Scientist: The surface this minibinder covers is a helical stretch of leucine, isoleucine and methionine side chains, bordered by charged and polar loops. It belongs to a response regulator receiver protein from Sediminispirochaeta.

The target sequence is: MSNDTVDAQILLVEDEALIAMAEAHMLEKQGFSVKTVLNGTDAIREGIKNEIDLILMDIDLGRNRMDGTEASKKILEQRDVPIIFLTSHSEKEYVSRVKGITQYGYILKNSGVFVLFQAIEKALKLFNKT

The starting binder is: NEEEEEERRLLIKRLILFIELIIILILKFLVERRIFELREEIAEGEEEAEDEEDEEEEEELKRQERRLKRLQSVLRALAIMSQREIEEIRAILQ

In silico complex, binder last:
């Protein structure tokens, strides 16, 4: 990993606590600093803070009103931050949902942890160029 | 002395790797258990949806199935990580 991405502060938004714990552990092993939140309201509150360098946003944040795409739109109204959407499925409807929100794309969970780390590095490098 | 210091660092590195492997294996176990529990919840909900034309129950089933796919993906990632750590420990013991 490059020097300018290893210490990045990641906000992981995931409504299943066990998934959040496992994913945070994987990211921390790679040298990222990780803060987790379990719902869209907390994602907005934390995601607008300048200390957050990148947001990993689960599209499905529970059965309540706010999903990850709505939370992401509200964060981006307040500040410019790279957001990568996480999904377990490649259905076209999920792709179309995220396409208008972020240029950093989405990552299928079954693609492997190495693909996730590379996507994070790529997003951070693209964001820092601008 | 410097040789004793290096031996201590190697022992500490081994301990850290072993503890990390244990953490990953515990996470794997918990994820497997959660998958089992969620499959039972889905099966129970499918019986309820058949008996009723309930749009909210059907949407909950879809969310649970997406959750199951996410847990299965996390499990695969944990399995890959545990295998890599086993290989790393094996290399140090040689």
């Amino acid at each position: 990993m490059s020097n300018d991405t290893v210490d990045a502060q990641i906000l992981l938004v995931e409504d299943e606590a066990l998934i959040a714990m496992a994913e945070a552990h994987m990211l921390e092993k790679q040298g990222f600093s990780v803060k987790t939140v379990l719902n869209g309201t907390d994602a907005i509150r934390e995601g607008i803070k300048n200390e957050i360098d990148l947001i990993l946003m689960d599209i499905d944040l529970g059965r309540n009103r706010m999903d990850g795409t709505e939370a992401s739109k509200k964060i981006l109204e307040q500040r410019d931050v790279p957001i990568i959407f996480l999904t377990s499925h490649s259905e076209k409807e999920y792709v179309s949902r995220v396409k208008g929100i972020t240029q950093y794309g989405y990552i299928l969970k079954n693609s492997g942890v190495f693909v996730l780390f590379q996507a994070i590095e790529k997003a951070l490098k693209l964001f820092n160029k601008t | 002395n410097e040789e004793e210091e290096e031996e201590r660092r190697l022992l500490i590195k081994r301990l850290i790797l072993f503890i990390e492997l244990i953490i990953i294996l515990i996470l794997k176990f918990l994820v497997e258990r959660r998958i089992f529990e969620l499959r039972e919840e889905i099966a129970e909900g499918e019986e309820e949806a058949e008996d009723e034309e309930d749009e909210e129950e059907e949407e909950e089933l879809k969310r649970q199935e997406r959750r199951l796919k996410r847990l299965q993906s996390v499990l695969r990632a944990l399995a890959i990580m545990s295998q890599r750590e086993i290989e790393e420990i094996r290399a140090i013991l040689q």

How should I read the comparisons?

Colleague: All structures and binding effects here are computed, and would take experiments to confirm. The binder meets the target with two helices, and each round is compared with the parent, the best design so far.

Scientist: The first mutation is R to N at position 76, in the second helix, where arginine only grazes target N110. Does it give better affinity?

Colleague: No, predicted affinity is about equal, so the parent stays. Asparagine makes no lasting contact, which suggests this position contributes little.

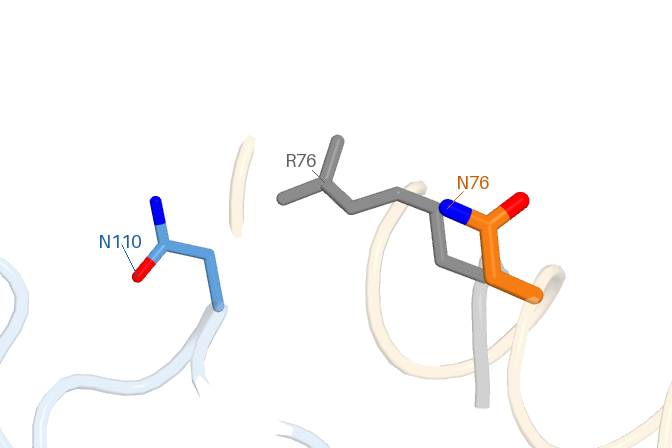
R to N at position 76 beside target N110, with the old side chain gray, the new one orange and the target's residues blue. These views use one predicted model apiece and draw its polar contacts as dashes; the text counts only contacts that most of the models share.

Scientist: Next come R to M at position 67 and E to P at position 85. The arginine forms salt bridges with target D15 and E16, the glutamate with target K29. Suppose I claim this binds better. Do you agree?

Colleague: I disagree; it is predicted to bind worse. Methionine still rests against target E16, but the salt bridges at both positions go. Proline may also disturb the helix, though the two effects aren't separated here.

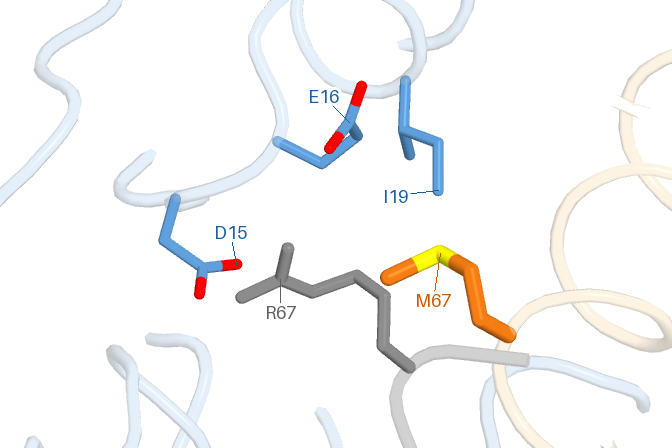
R to M at position 67, with target D15, E16 and I19.

Scientist: Binder E60 pairs with target R63. Could you tell me if E to K at position 60 improves binding?

Colleague: No, modelled binding is on a par. Lysine finds no steady partner, so that salt bridge appears dispensable.

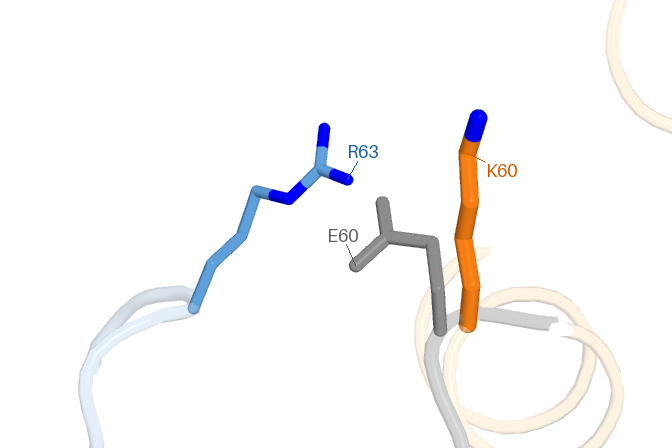
E to K at position 60, with target R63.

Scientist: Take R to Y at position 66 with V to A at position 74. The arginine pairs with target D60, and the valine touches target I19. Is affinity better?

Colleague: No, predicted affinity is far poorer. Tyrosine lies against target S88 and H89, while alanine loses touch with the target. Binder L78 shifts from target M26 to A22, and binder L27 and M81 lose target H25 and K29, respectively. The pair may unsettle how both helices sit.

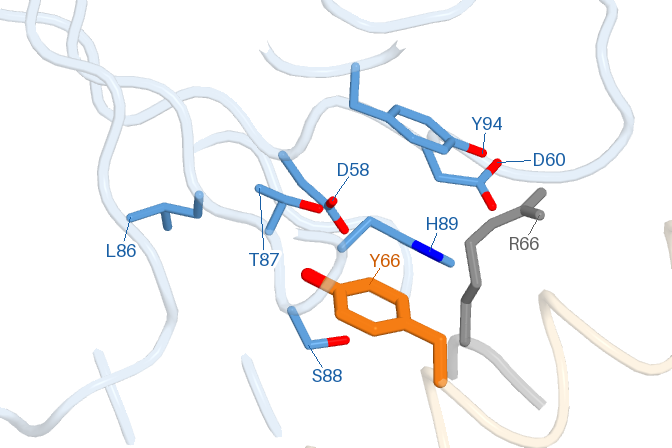
R to Y at position 66, with target residues including D60, S88 and H89.

Scientist: Binder K69 has no stable contact. I propose that K to A at position 69 makes a better binder. Agreed?

Colleague: No, it is computed to be about equal. Alanine has no partner either. Binder R66 picks up target S88 while binder V74 lets go of target I19, with little apparent net effect.

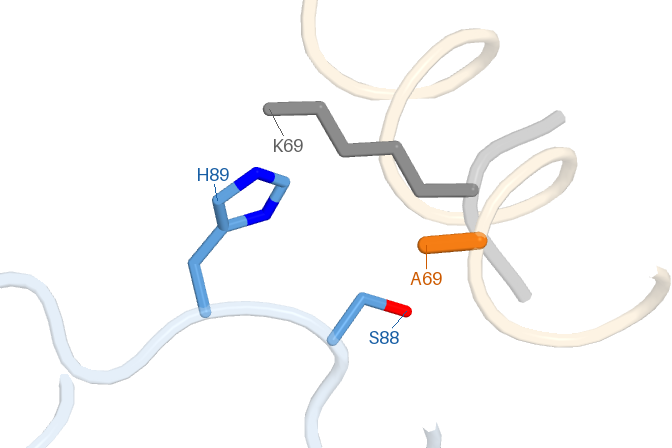
K to A at position 69, with target S88 and H89.

Scientist: In the first helix, binder E20 forms a salt bridge with target K29. Does E to D at position 20 improve binding?

Colleague: Yes, predicted binding improves, and this becomes the parent. Aspartate keeps the bridge, nestles against target K29 and hydrogen bonds to target H25. Being one carbon shorter, it probably holds the same charge where both residues can use it.

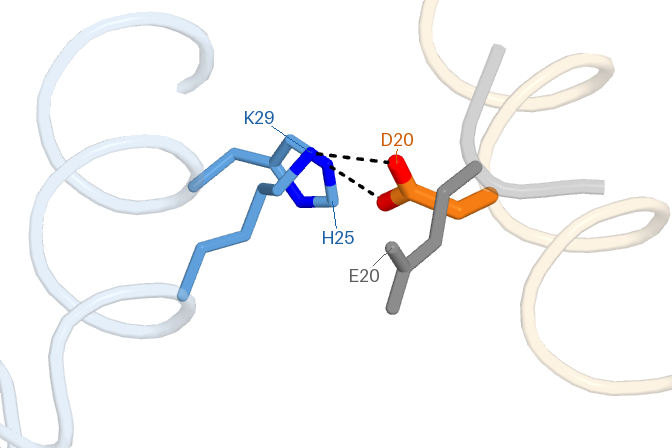
E to D at position 20, with target H25 and K29.

Scientist: Now R to D at position 67 comes with R to Y at position 70. Binder R67 pairs with target D15 and E16. Binder R70 bridges to target E14, D15 and D58 and lies against I19 and the similarly charged K109. Does affinity rise?

Colleague: No, it is predicted to fall. Aspartate makes no steady contact, and tyrosine touches target K109 and hydrogen bonds to E23. Salt bridges to target D60 and R63 also disappear. Repulsion between the aspartate and the acidic target loop is plausible, but either mutation could be responsible.

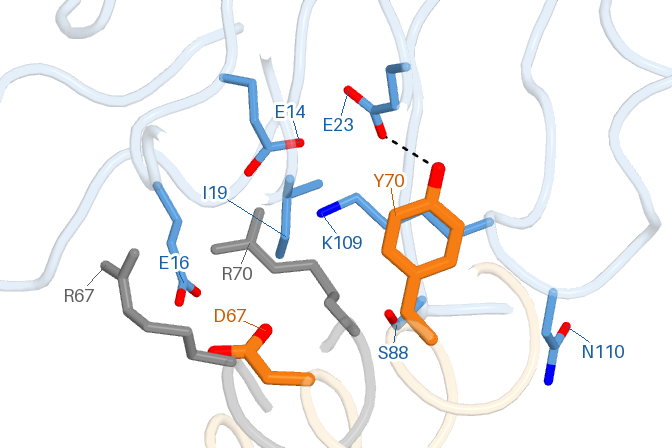
R to Y at position 70 and R to D at position 67, with target residues including E16, E23 and K109.

Scientist: Binder I24 just brushes target H25. Would you agree that I to H at position 24 binds better?

Colleague: I wouldn't; it is modelled to bind worse. The histidine touches and hydrogen bonds to target H25, but binder D20 loses its own bond there, and binder L27 loses target M21. The new bond seems to displace a better arrangement.

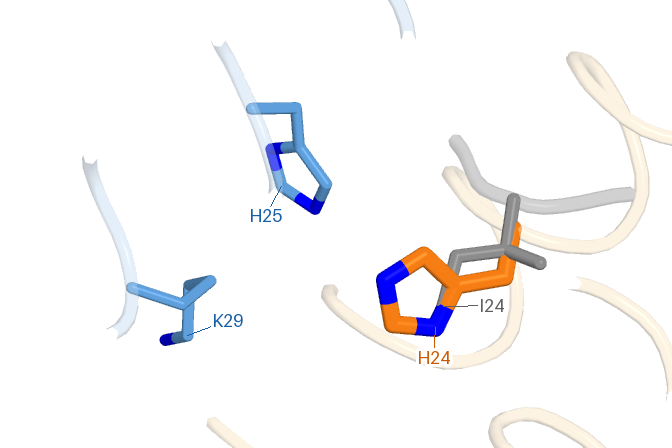
I to H at position 24, with target H25 and K29.

Scientist: Binder R66 pairs with target D60 and leans on H89. Is binding improved by R to A at position 66?

Colleague: No, predicted binding is level with the parent's. Alanine only skims target S88 and H89, and binder E60 loses its bridge to target R63. The arginine apparently adds little overall.

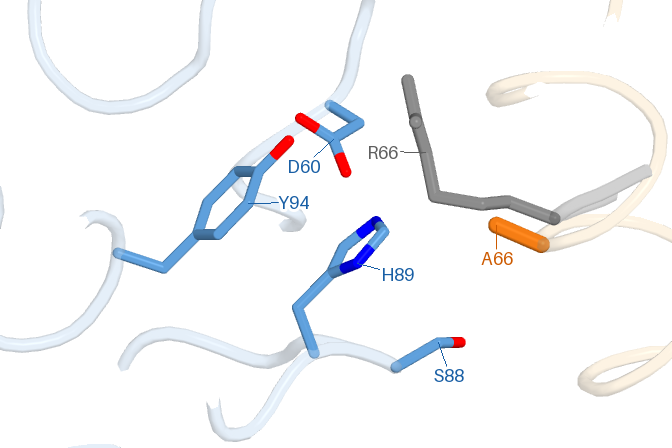
R to A at position 66, with target D60, S88, H89 and Y94.

Scientist: What about R to L at position 67, replacing the arginine that bridges to target D15 and E16? Is affinity higher?

Colleague: No, computed affinity is about equal. Leucine stays against target E16 without the bridges, so the charge looks optional. That hints that the earlier methionine variant suffers mainly from its proline.

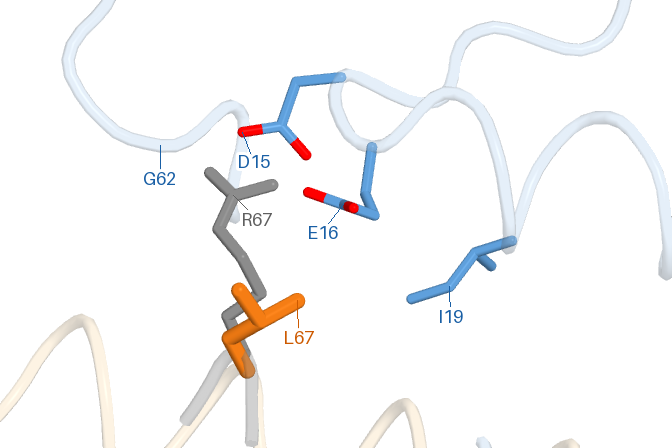
R to L at position 67, with target D15, E16, I19 and G62.

Scientist: This round combines I to T at position 23 and R to W at position 70. The isoleucine touches target H25, and the arginine reaches target E14, D15, D58, I19 and K109. Say I call it a better binder?

Colleague: I'd disagree; the prediction is worse. Threonine still touches target H25. Tryptophan meets target I19 and K109 and hydrogen bonds to E23, without the salt bridges. Its bulk, or threonine's smaller nonpolar surface, could be the cost.

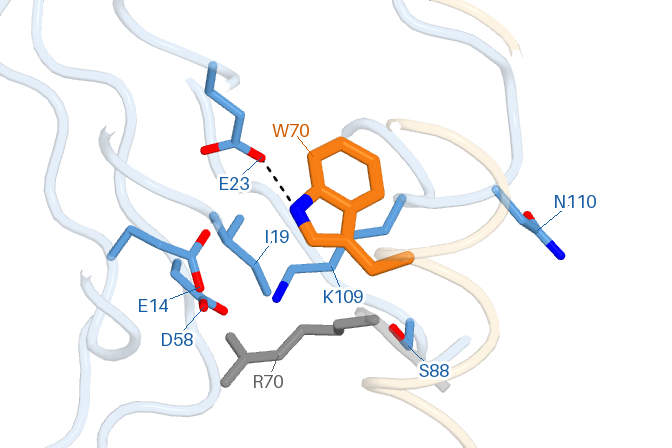
R to W at position 70, with target residues including I19, E23 and K109.

Scientist: And R to H at position 70 alone, replacing that same arginine between the target's acids and K109? Does binding improve?

Colleague: Yes, modelled binding improves, and H70 joins D20 in the parent. Histidine sits against target I19 and K109 and hydrogen bonds to E23 and K109. Binder L27 gains target A22, while binder R66 and S73 bond to target H89 and the K109 backbone, respectively. A compact, mostly neutral ring probably relieves repulsion from that lysine. Tyrosine and tryptophan also reach target E23, so size may matter, but their accompanying mutations cloud the comparison.

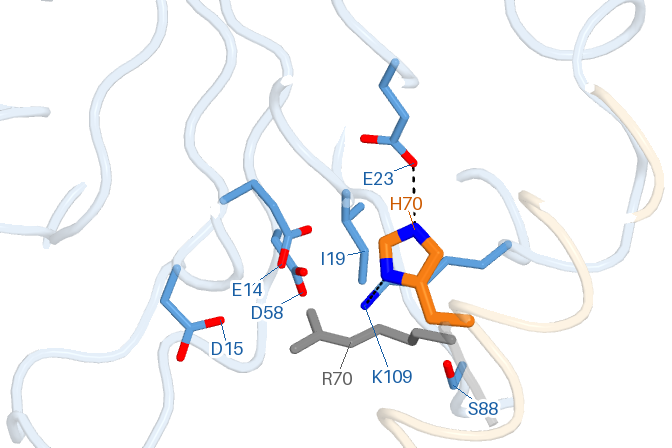
R to H at position 70, with target residues including I19, E23 and K109.

Scientist: Binder L71 rests on target I19. Does L to Y at position 71 give better affinity?

Colleague: No, expected affinity is about equal. Tyrosine keeps target I19, adds L18 and hydrogen bonds to E16, but binder R34 loses those last two partners. It looks like an even trade.

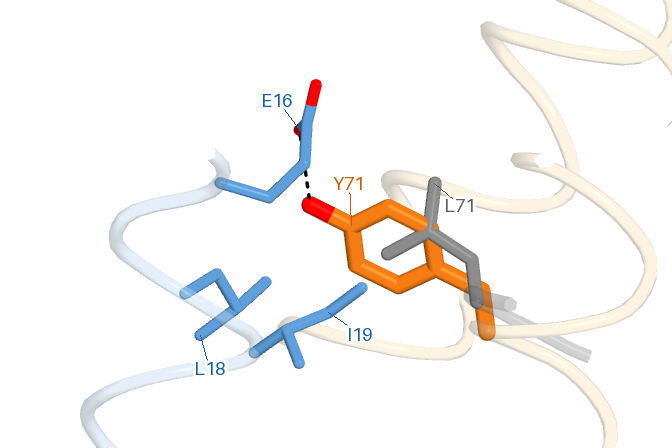
L to Y at position 71, with target E16, L18 and I19.

Scientist: Next are R to D at position 66 and A to S at position 77. The arginine contacts target D60, S88 and H89, the alanine target M26 and V113. My claim is that this binds better. Your view?

Colleague: I agree, it is predicted to bind better, and both mutations enter the parent. Aspartate gives up target D60 but keeps S88 and the hydrogen bond to H89. Serine retains alanine's contacts and bonds to the backbone of target V113, while binder S73 switches its backbone bond from target K109 to G112. Better anchoring of this stretch may explain the gain, though neither mutation can take the credit alone.

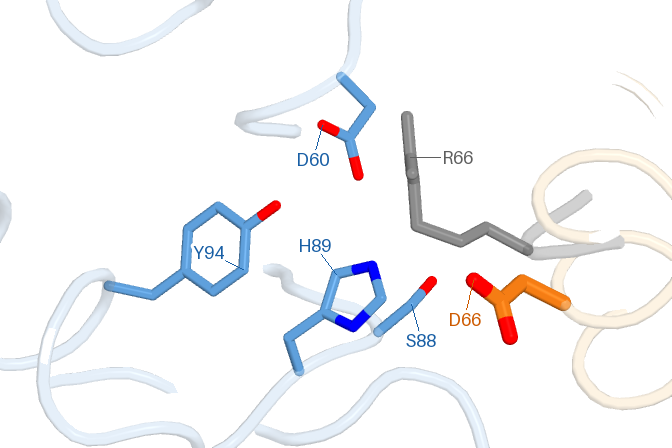
R to D at position 66, with target D60, S88, H89 and Y94.

Scientist: Binder L27 touches target A22 and H25, and binder L71 touches target I19. Can you tell me if L to V at position 27 with L to W at position 71 improves binding?

Colleague: No, predicted binding declines sharply. Valine keeps only target A22. Tryptophan spreads over target E16, L18 and I19, while binder R34 loses target E16 and L18, and binder R67 loses target D15. Tyrosine displaces binder R34 without penalty, so the larger ring, or valine's shorter reach and poorer fit in helices, is a likelier cause.

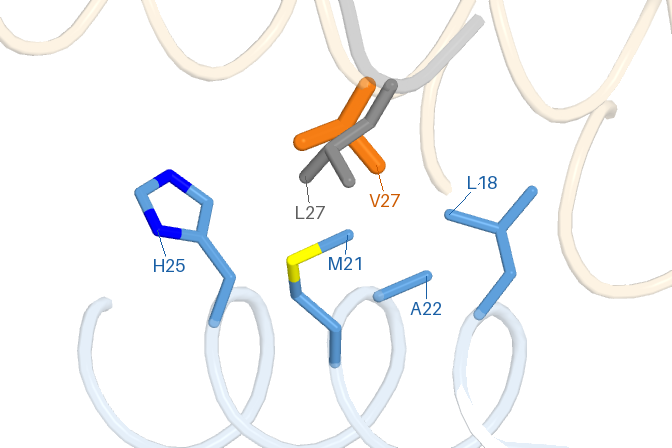
L to V at position 27, with target L18, M21, A22 and H25.

Scientist: Consider K to S at position 69 with L to Y at position 71. The lysine hardly reaches target N110, and the leucine sits on target I19. Is affinity better?

Colleague: No, it is computed to be about equal. Serine hydrogen bonds to target N110 and tyrosine to target E16. Binder R34 again loses its partners and binder R67 loses target D15, so gains and losses probably cancel.

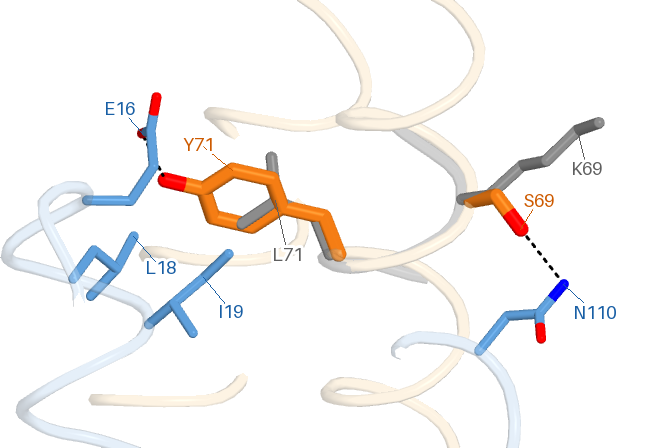
L to Y at position 71 and K to S at position 69, with target E16, L18, I19 and N110.

Scientist: Binder I16 has no regular partner on the target. Agree or disagree: I to E at position 16 binds better?

Colleague: Disagree; the prediction is about equal. Glutamate also stays out of contact, presumably too distant to matter.

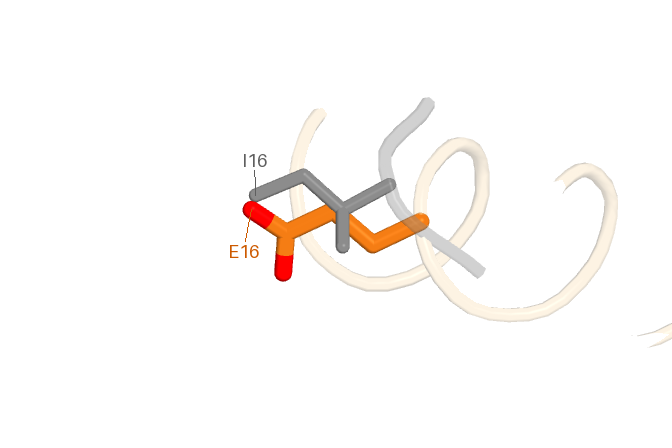
I to E at position 16, with no target residue near enough to draw.

Scientist: Now I to E at position 16 comes with R to Y at binder position 63. Neither parent residue holds a target contact. Is binding improved?

Colleague: No, modelled binding is on a par. The glutamate remains free, tyrosine hydrogen bonds to target D15, and both the tyrosine and binder E60 touch target R63. The contacts don't explain why no gain follows.

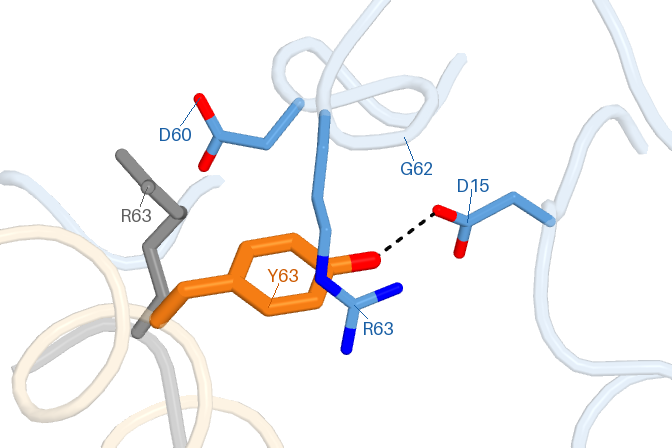
R to Y at binder position 63, with target D15, D60, G62 and R63.

Scientist: Which design comes out best?

Colleague: The one with E to D at position 20, R to D at position 66, R to H at position 70 and A to S at position 77. It is predicted to bind far better than the start, with a confidently modelled interface.

Its sequence is: NEEEEEERRLLIKRLILFIDLIIILILKFLVERRIFELREEIAEGEEEAEDEEDEEEEEELKRQEDRLKHLQSVLRSLAIMSQREIEEIRAILQ

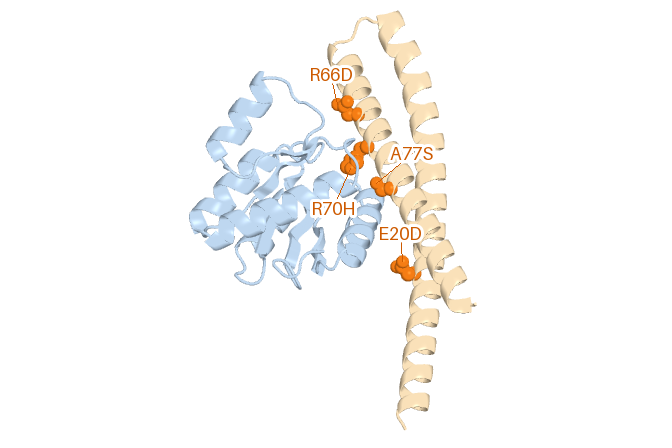
The final complex, with the target pale blue, the binder pale orange and side chains that differ from the start as orange spheres.

Scientist: So what does this target want from a binder?

Colleague: The predictions favor a nonpolar core along the target's helical face. Binder I23 and L27 cover target H25, binder L30 and V31 cover target L18, binder L71 covers target I19, and binder L78 and M81 cover target M26.

Around that core they favor compact polar side chains: aspartate at 20 for target H25 and K29, and histidine at 70 for target I19, E23 and K109. Aspartate at 66, facing target H89, and serine at 77, facing the target V113 backbone, are favored as a pair, with binder S73 bonding nearby. Binder R34, R67 and E85 supply salt bridges, although leucine does about as well at 67.

The predictions argue against histidine at 24 and against the combinations that put a large aromatic at 66, 70 or 71 while shrinking a nonpolar contact or placing an acid at 67. Proline at 85 is also suspect. An added hydrogen bond looks most useful when the neighboring residues keep their hold on the target.